A tryptophan set in a helix, with an acidic loop nearby, marked the site examined on this AlpA family phage regulatory protein from Limnohabitans. The binder was a nanobody, numbered here sequentially along its chain. Every structure was a computed model, and every binding outcome a prediction drawn from such models.

Target: MKTNHQSAPALTPPPLTMKLLRLHGVEEKTGLKKSAIYAAMANKDDPFPAPVRIGARAVAWRLADVEAWIAGRTEARPQGGGK

Starting nanobody: QVQLQESGGGLVQSGGSLRLSCAASRNIDGLAVMGWYRQAPGNQRELVASIYSYGGTRYVDSVKGRFTISRDIAENTVYLQMNSLNPEDTAVYYCKGILVRYGRASDYWGKGTQVTVSS

This is the structural model for those sequences.
């Protein structure tokens, strides 16, 4: 195990989470269809991440946010999810 | 690789309040999900509340309106404000963190802090 107190983190972190997903990418990553994604975004009890604007009429989701929501599926959750 | 330290547990009278804290070690890049679980004697550990890195929160129904999860991003610390406590909230409370790297999730747990609510 290594404590990291010696210096500031590297100024050039790897660019690993800059990827944005359009709707089809979110569908492929999550296994959800469009309507389920939008319903999940409206779910106040367990909200799916909101997209970011990438143009005048265009949105996309940060890959890191989608992955966090997916990781939340593996928590020990109540049987009646979405309550 | 991730160490979680809970604090803030203790004995409180029914109707009272406590705030739990969970500090994550500073050698992590960030946690996709952090949250609180609790386990009363003889019961399974259950989710109480969690917070996603993007700010979304979840609560079990029995604590909605009484408990609030929040975080201080700069300190990598998650809080659970527990109000209107009743004896049924008595349990060991555990902090959990989920780290995601390269599409793989890893779970980390704290050692727990006792919360006891007297009637």
């Amino acid at each position: 195990m290594k404590t990291n107190h010696q210096s500031a983190p590297a100024l050039t972190p790897p660019p690993l989470t800059m990827k944005l997903l359009r709707l089809h990418g979110v569908e492929e990553k999550t296994g959800l269809k469009k309507s389920a994604i939008y319903a999940a975004m409206a779910n106040k009890d367990d909200p799916f991440p909101a997209p970011v604007r990438i143009g005048a009429r265009a949105v996309a989701w940060r890959l890191a946010d989608v992955e966090a929501w997916i990781a939340g599926r593996t928590e020990a959750r109540p049987q009646g999810g979405g309550k | 690789q991730v160490q979680l330290q809970e604090s803030g547990g203790g004995l409180v009278q029914s109707g009272g309040s406590l705030r739990l804290s969970c500090a994550a070690s500073r050698n992590i890049d960030g946690l996709a999900v952090m949250g609180w679980y609790r386990q009363a004697p003889g019961n399974q550990r259950e989710l109480v509340a969690s917070i996603y890195s993007y700010g979304g929160t979840r609560y079990v129904d029995s604590v909605k309106g009484r408990f609030t999860i929040s975080r201080d991003i700069a300190e990598n610390t998650v809080y659970l404000q527990m109000n209107s406590l009743n004896p049924e909230d008595t349990a060991v409370y555990y902090c959990k963190g989920i780290l995601v790297r390269y599409g793989r999730a890893s779970d980390y747990w704290g050692k727990g802090t006792q919360v006891t609510v007297s009637s």

The tryptophan, W69, lay in the target's helical stretch from D65 to A76, and the loop ran from K44 to P49. All mutations were in the nanobody, and each mutant was built on the current lead, initially the starting design.

In the Y52->L mutant, predicted recognition of the target was far poorer than in the current lead. Y52, in CDR2, had hydrogen-bonded to target D46 and R73 while packing against A68, W69 and G72. Leucine offered neither hydroxyl nor ring, and no reliable complex emerged.

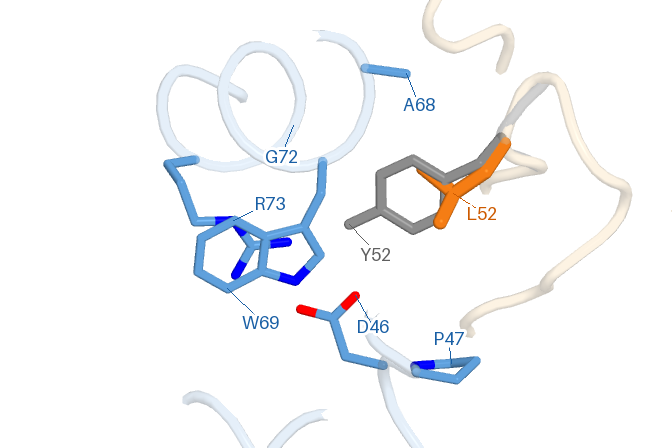
Y52->L on the earlier pose near target D46, W69 and R73, with the old side chain gray, the new one orange and target residues blue. Throughout, dashed lines are the polar contacts of just the one model drawn; the text goes by what most predictions agree on, which may be fewer bonds.

Y52->G/Y54->R was expected to weaken binding severely. Y54, also in CDR2, had hydrogen-bonded to the backbone of target P47 and rested against F48, P49, D65, A68 and W69. Deleting one ring and putting a charge in a largely nonpolar pocket could each have contributed.

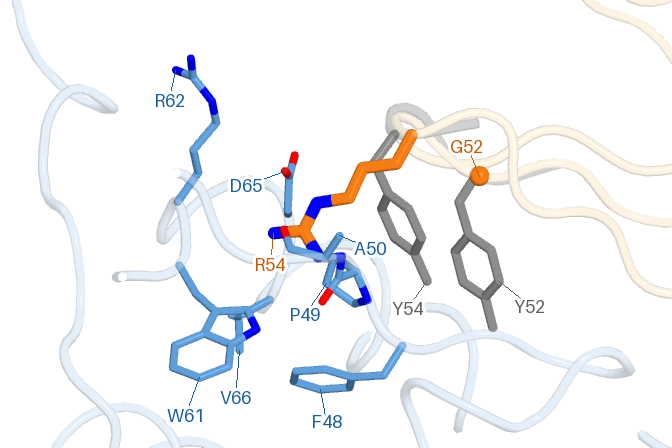
Y52->G/Y54->R on the earlier pose near target F48, P49 and D65.

The Y52->M mutant's affinity was estimated to be far below that of the current lead. Flexible methionine gave no dependable pose either, suggesting that hydrophobic bulk could not replace the tyrosine's ring and its bonds to both loop and helix.

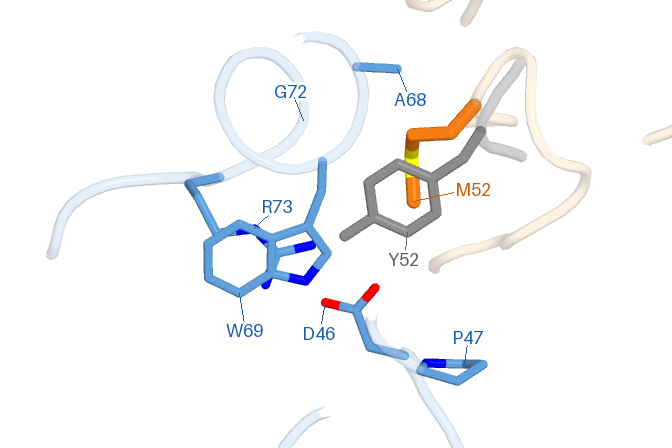
Y52->M near target D46, W69 and R73.

With S50->H, predicted binding held steady, and the mutation was not retained. This CDR2 residue exchanged a hydrogen bond to target E75 for packing on G72, while the pose shifted and nanobody R58 lost its salt bridge to E75. The new packing may have offset the polar losses.

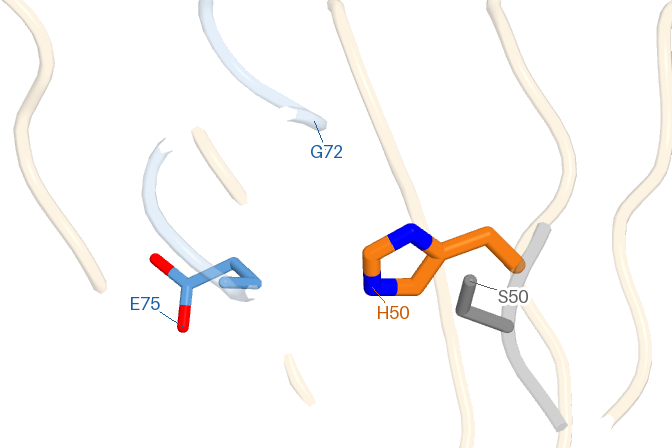
S50->H near target G72 and E75.

Once A32->W was introduced, the nanobody became a much weaker binder in the model. A32, in CDR1, had sat against target A68, where an indole probably had no room.

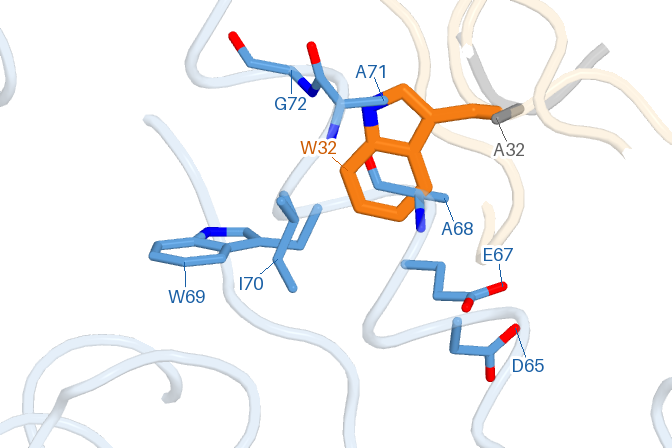
A32->W on the earlier pose near target A68 and W69.

In the L99->I mutant, predicted recognition improved, and this became the current lead. Neither side chain at this CDR3 position made lasting contact with the target, but nanobody K96 gained a salt bridge to target E75. Isoleucine's branching may have adjusted the loop to bring the charges together.

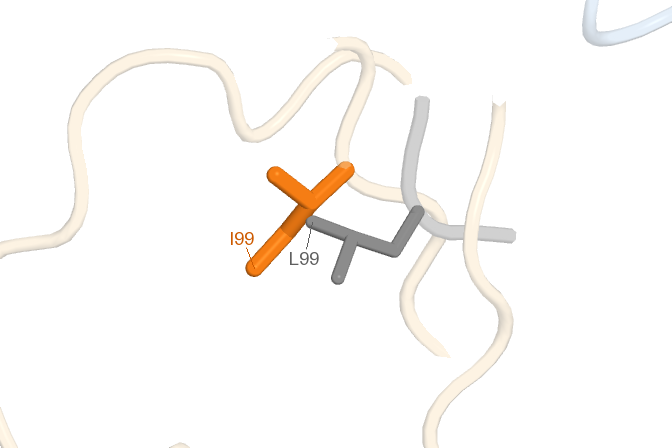
L99->I, with no target residue close enough to draw.

A105->T was expected to weaken binding sharply. A105, in CDR3, had only grazed target A71, a contact too slight to explain why the mutant found no convincing pose.

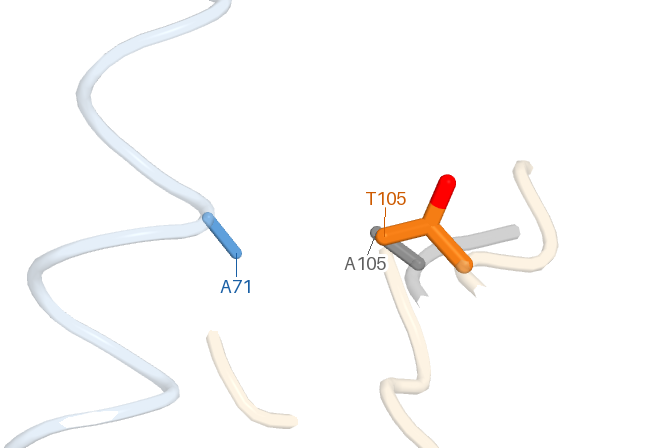
A105->T on the earlier pose near target A71.

The affinity of T57->G/Y102->P was estimated to be much lower than the current lead's. T57 in CDR2 had brushed target K44 to P47, and Y102 in CDR3 had no persistent contact. Glycine loosens a backbone and proline constrains it, so either may have distorted its loop.

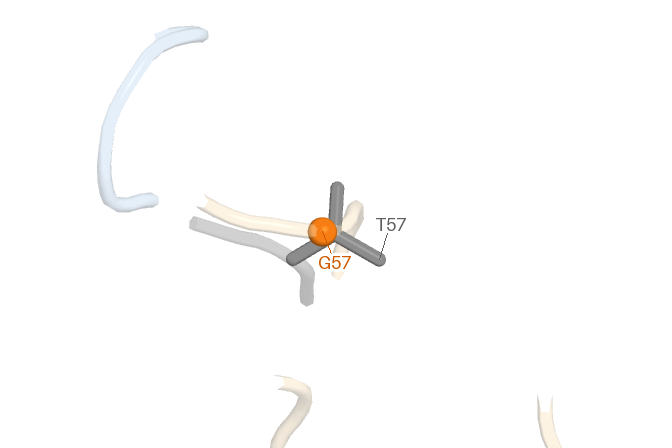
T57->G on the earlier pose, with no target residue close enough to draw.

With Y54->I/V100->Y, predicted binding fell steeply. Isoleucine removed the flat ring beside target F48 and W69, while tyrosine enlarged a CDR3 residue that had packed on target E67. Either could have spoiled the fit.

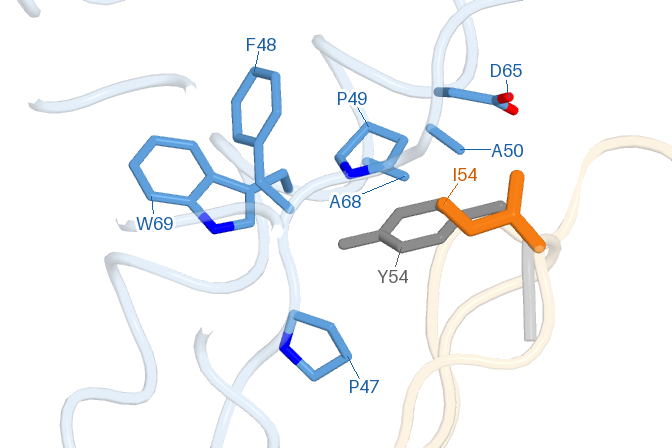
Y54->I on the earlier pose near target F48, P49 and W69.

Once Y59->H/I98->D was introduced, the modeled nanobody bound far more weakly. Y59 in CDR2 had made no regular contact, whereas I98 in CDR3 had lain against target A71 and E75. Aspartate plausibly replaced that packing with repulsion from E75, although it was not tested alone.

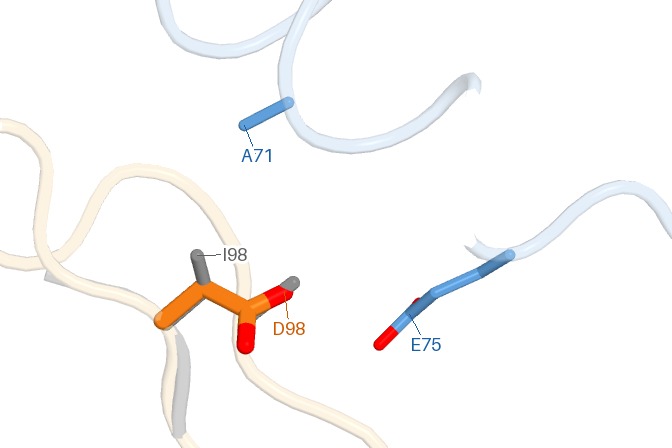
I98->D on the earlier pose near target A71 and E75.

In the Y54->F/A105->V mutant, predicted recognition surpassed that of the current lead, and both mutations were carried forward. F54 gave up the hydrogen bond to target P47 but kept the packing on F48, P49, D65, A68 and W69, so the hydroxyl appeared dispensable. V105 had no sustained target contact, and neither mutation could be credited separately. Because valine resembles threonine in shape, branching alone was unlikely to explain the A105->T result.

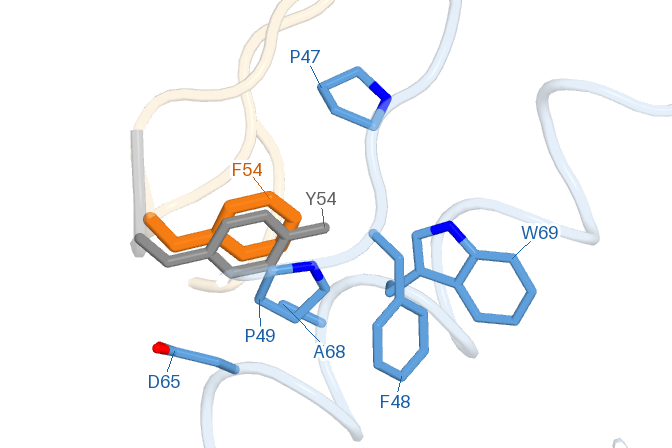
Y54->F near target P47, F48, P49 and W69.

Y52->H/K96->S was expected to reduce binding greatly. Serine removed the CDR3 salt bridge to target E75, and the shorter histidine probably could not reach D46 and R73 as tyrosine had. Their effects could not be separated.

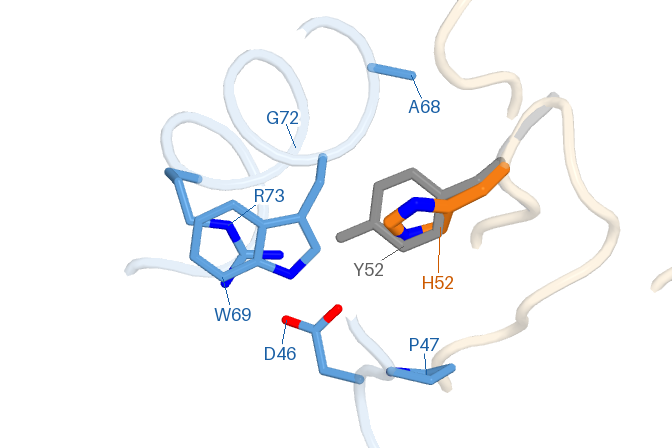
Y52->H on the earlier pose near target D46, W69 and R73.

The F54->L/Y102->E mutant's affinity was estimated to be far lower than the current lead's. Like isoleucine, leucine lacked a flat face to lay against target F48, P49 and W69. Y102 had no stable contact to lose, but adding a negative charge near an acidic site may also have mattered.

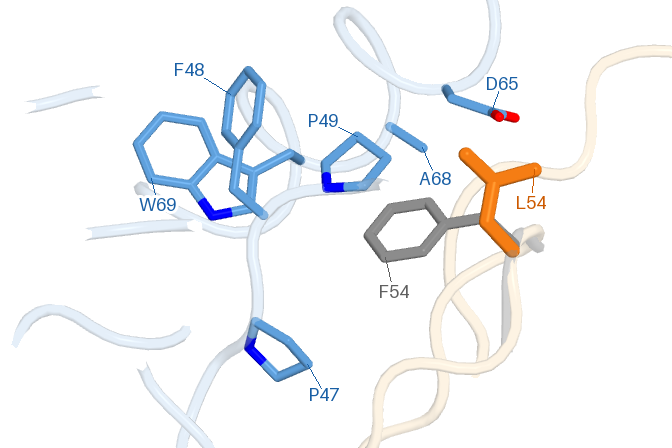
F54->L on the earlier pose near target F48, P49 and W69.

With S50->I/K96->E, computed binding weakened drastically. S50 by then only skimmed target E75, whereas K96 formed a salt bridge with it. Turning that attraction into repulsion was a likely cause, though crowding by isoleucine could not be excluded.

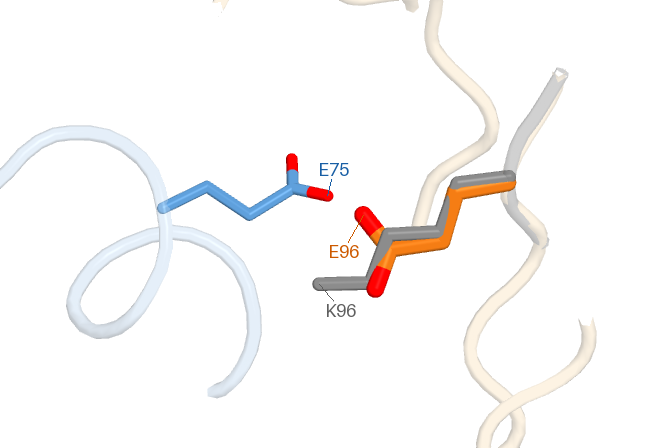
K96->E on the earlier pose near target E75.

Once R58->Y was introduced, the nanobody was predicted to be a far weaker binder. Despite lying near the like charge of target R73, this CDR2 arginine had packed on D46 and G72, hydrogen-bonded to the G72 backbone and formed a salt bridge with E75. Tyrosine supplied bulk without the charge, and no trustworthy pose was found.

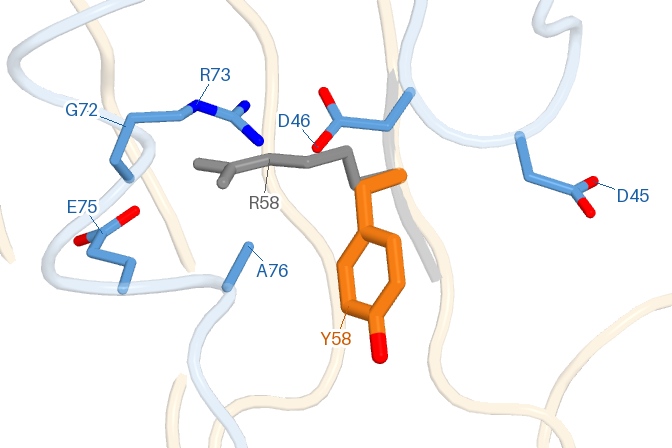
R58->Y on the earlier pose near target D46, G72, R73 and E75.

In the R58->N mutant, predicted recognition was likewise much poorer. Asparagine could donate hydrogen bonds but was short and neutral. Together, the substitutions suggested that arginine's charge and reach toward target E75 outweighed any repulsion from R73.

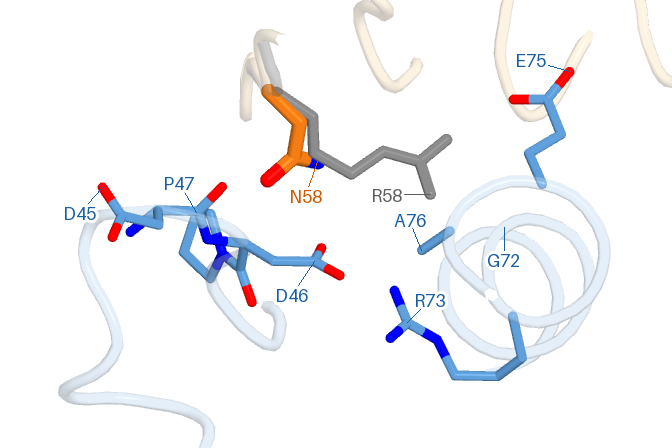
R58->N on the earlier pose near target D46, G72, R73 and E75.

R104->L was expected to leave binding about as it was, and was not kept. Neither residue at this CDR3 position steadily engaged the target, so its charge seemed unimportant. The pose did move, and nanobody framework residue Y37 lost its packing on target E75.

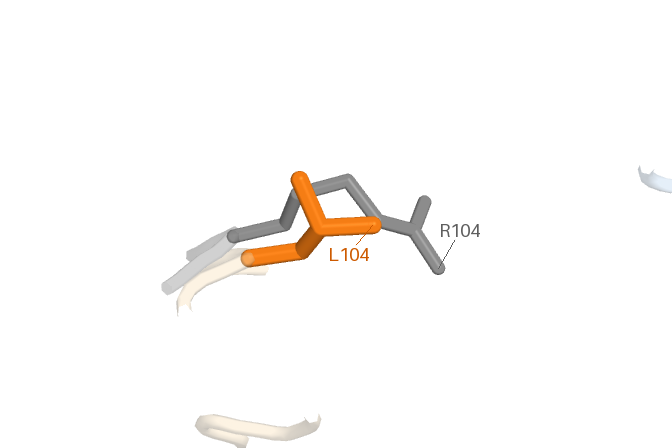
R104->L with the old binder laid onto the new pose and no target residue close enough to draw.

The T57->R mutant's affinity was estimated to be close to that of the current lead, which remained in place. Arginine only brushed target K44, D45 and P47, forming no salt bridge with the acidic loop. As the pose shifted, nanobody Y37 lost its packing on target E75, and R58 its packing on G72.

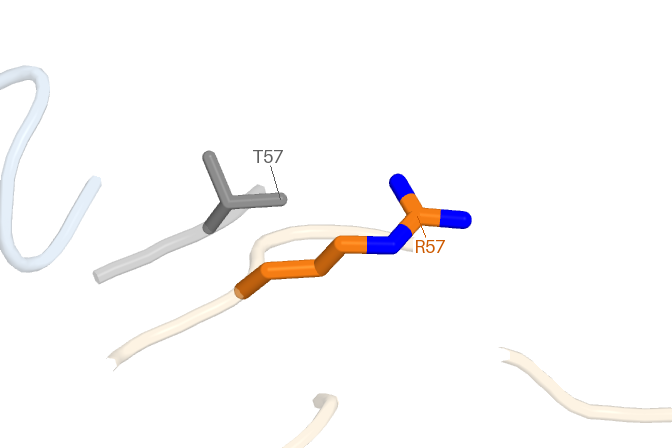
T57->R, with no target residue close enough to draw.

The best design overall therefore carried Y54->F/L99->I/A105->V. It was predicted to bind far better than the starting nanobody, although its interface was modeled with only moderate confidence.

Final nanobody: QVQLQESGGGLVQSGGSLRLSCAASRNIDGLAVMGWYRQAPGNQRELVASIYSFGGTRYVDSVKGRFTISRDIAENTVYLQMNSLNPEDTAVYYCKGIIVRYGRVSDYWGKGTQVTVSS

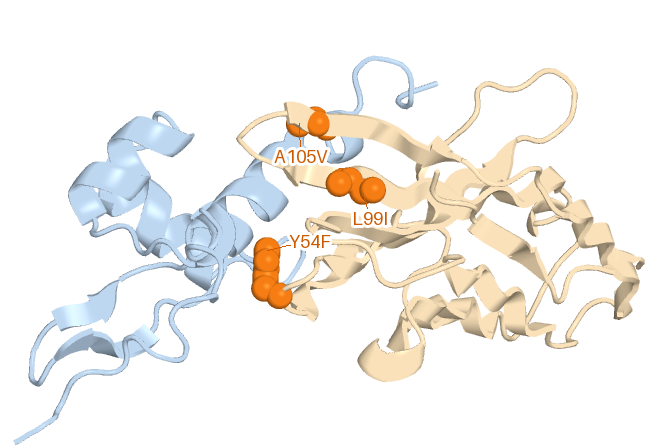
The final complex, with the target pale blue, the nanobody pale orange and side chains that differ from the start as orange spheres.

The predictions favored a binder centered on CDR2, with aromatic rings against target W69. Position 52 called for tyrosine, whose hydroxyl could reach target D46 and R73. Position 54 suited phenylalanine against target F48 and P49, and mutants with aliphatic or charged residues there fared badly, though always alongside another mutation. Positive charge was favored toward the target's acids, with R58 and K96 meeting E75 and framework K64 meeting D45. Nanobody Y37, L47 and I98 also packed around E75, and Y37 hydrogen-bonded to it. A small residue at 32 fitted against target A68, valine at 100 rested on E67, and isoleucine at 99 seemed to help indirectly.

The models argued against replacing Y52 or R58, crowding position 32 or placing threonine at 105. With less certainty, they disfavored acidic residues facing target E75 and the introduction of glycine or proline into the binding loops.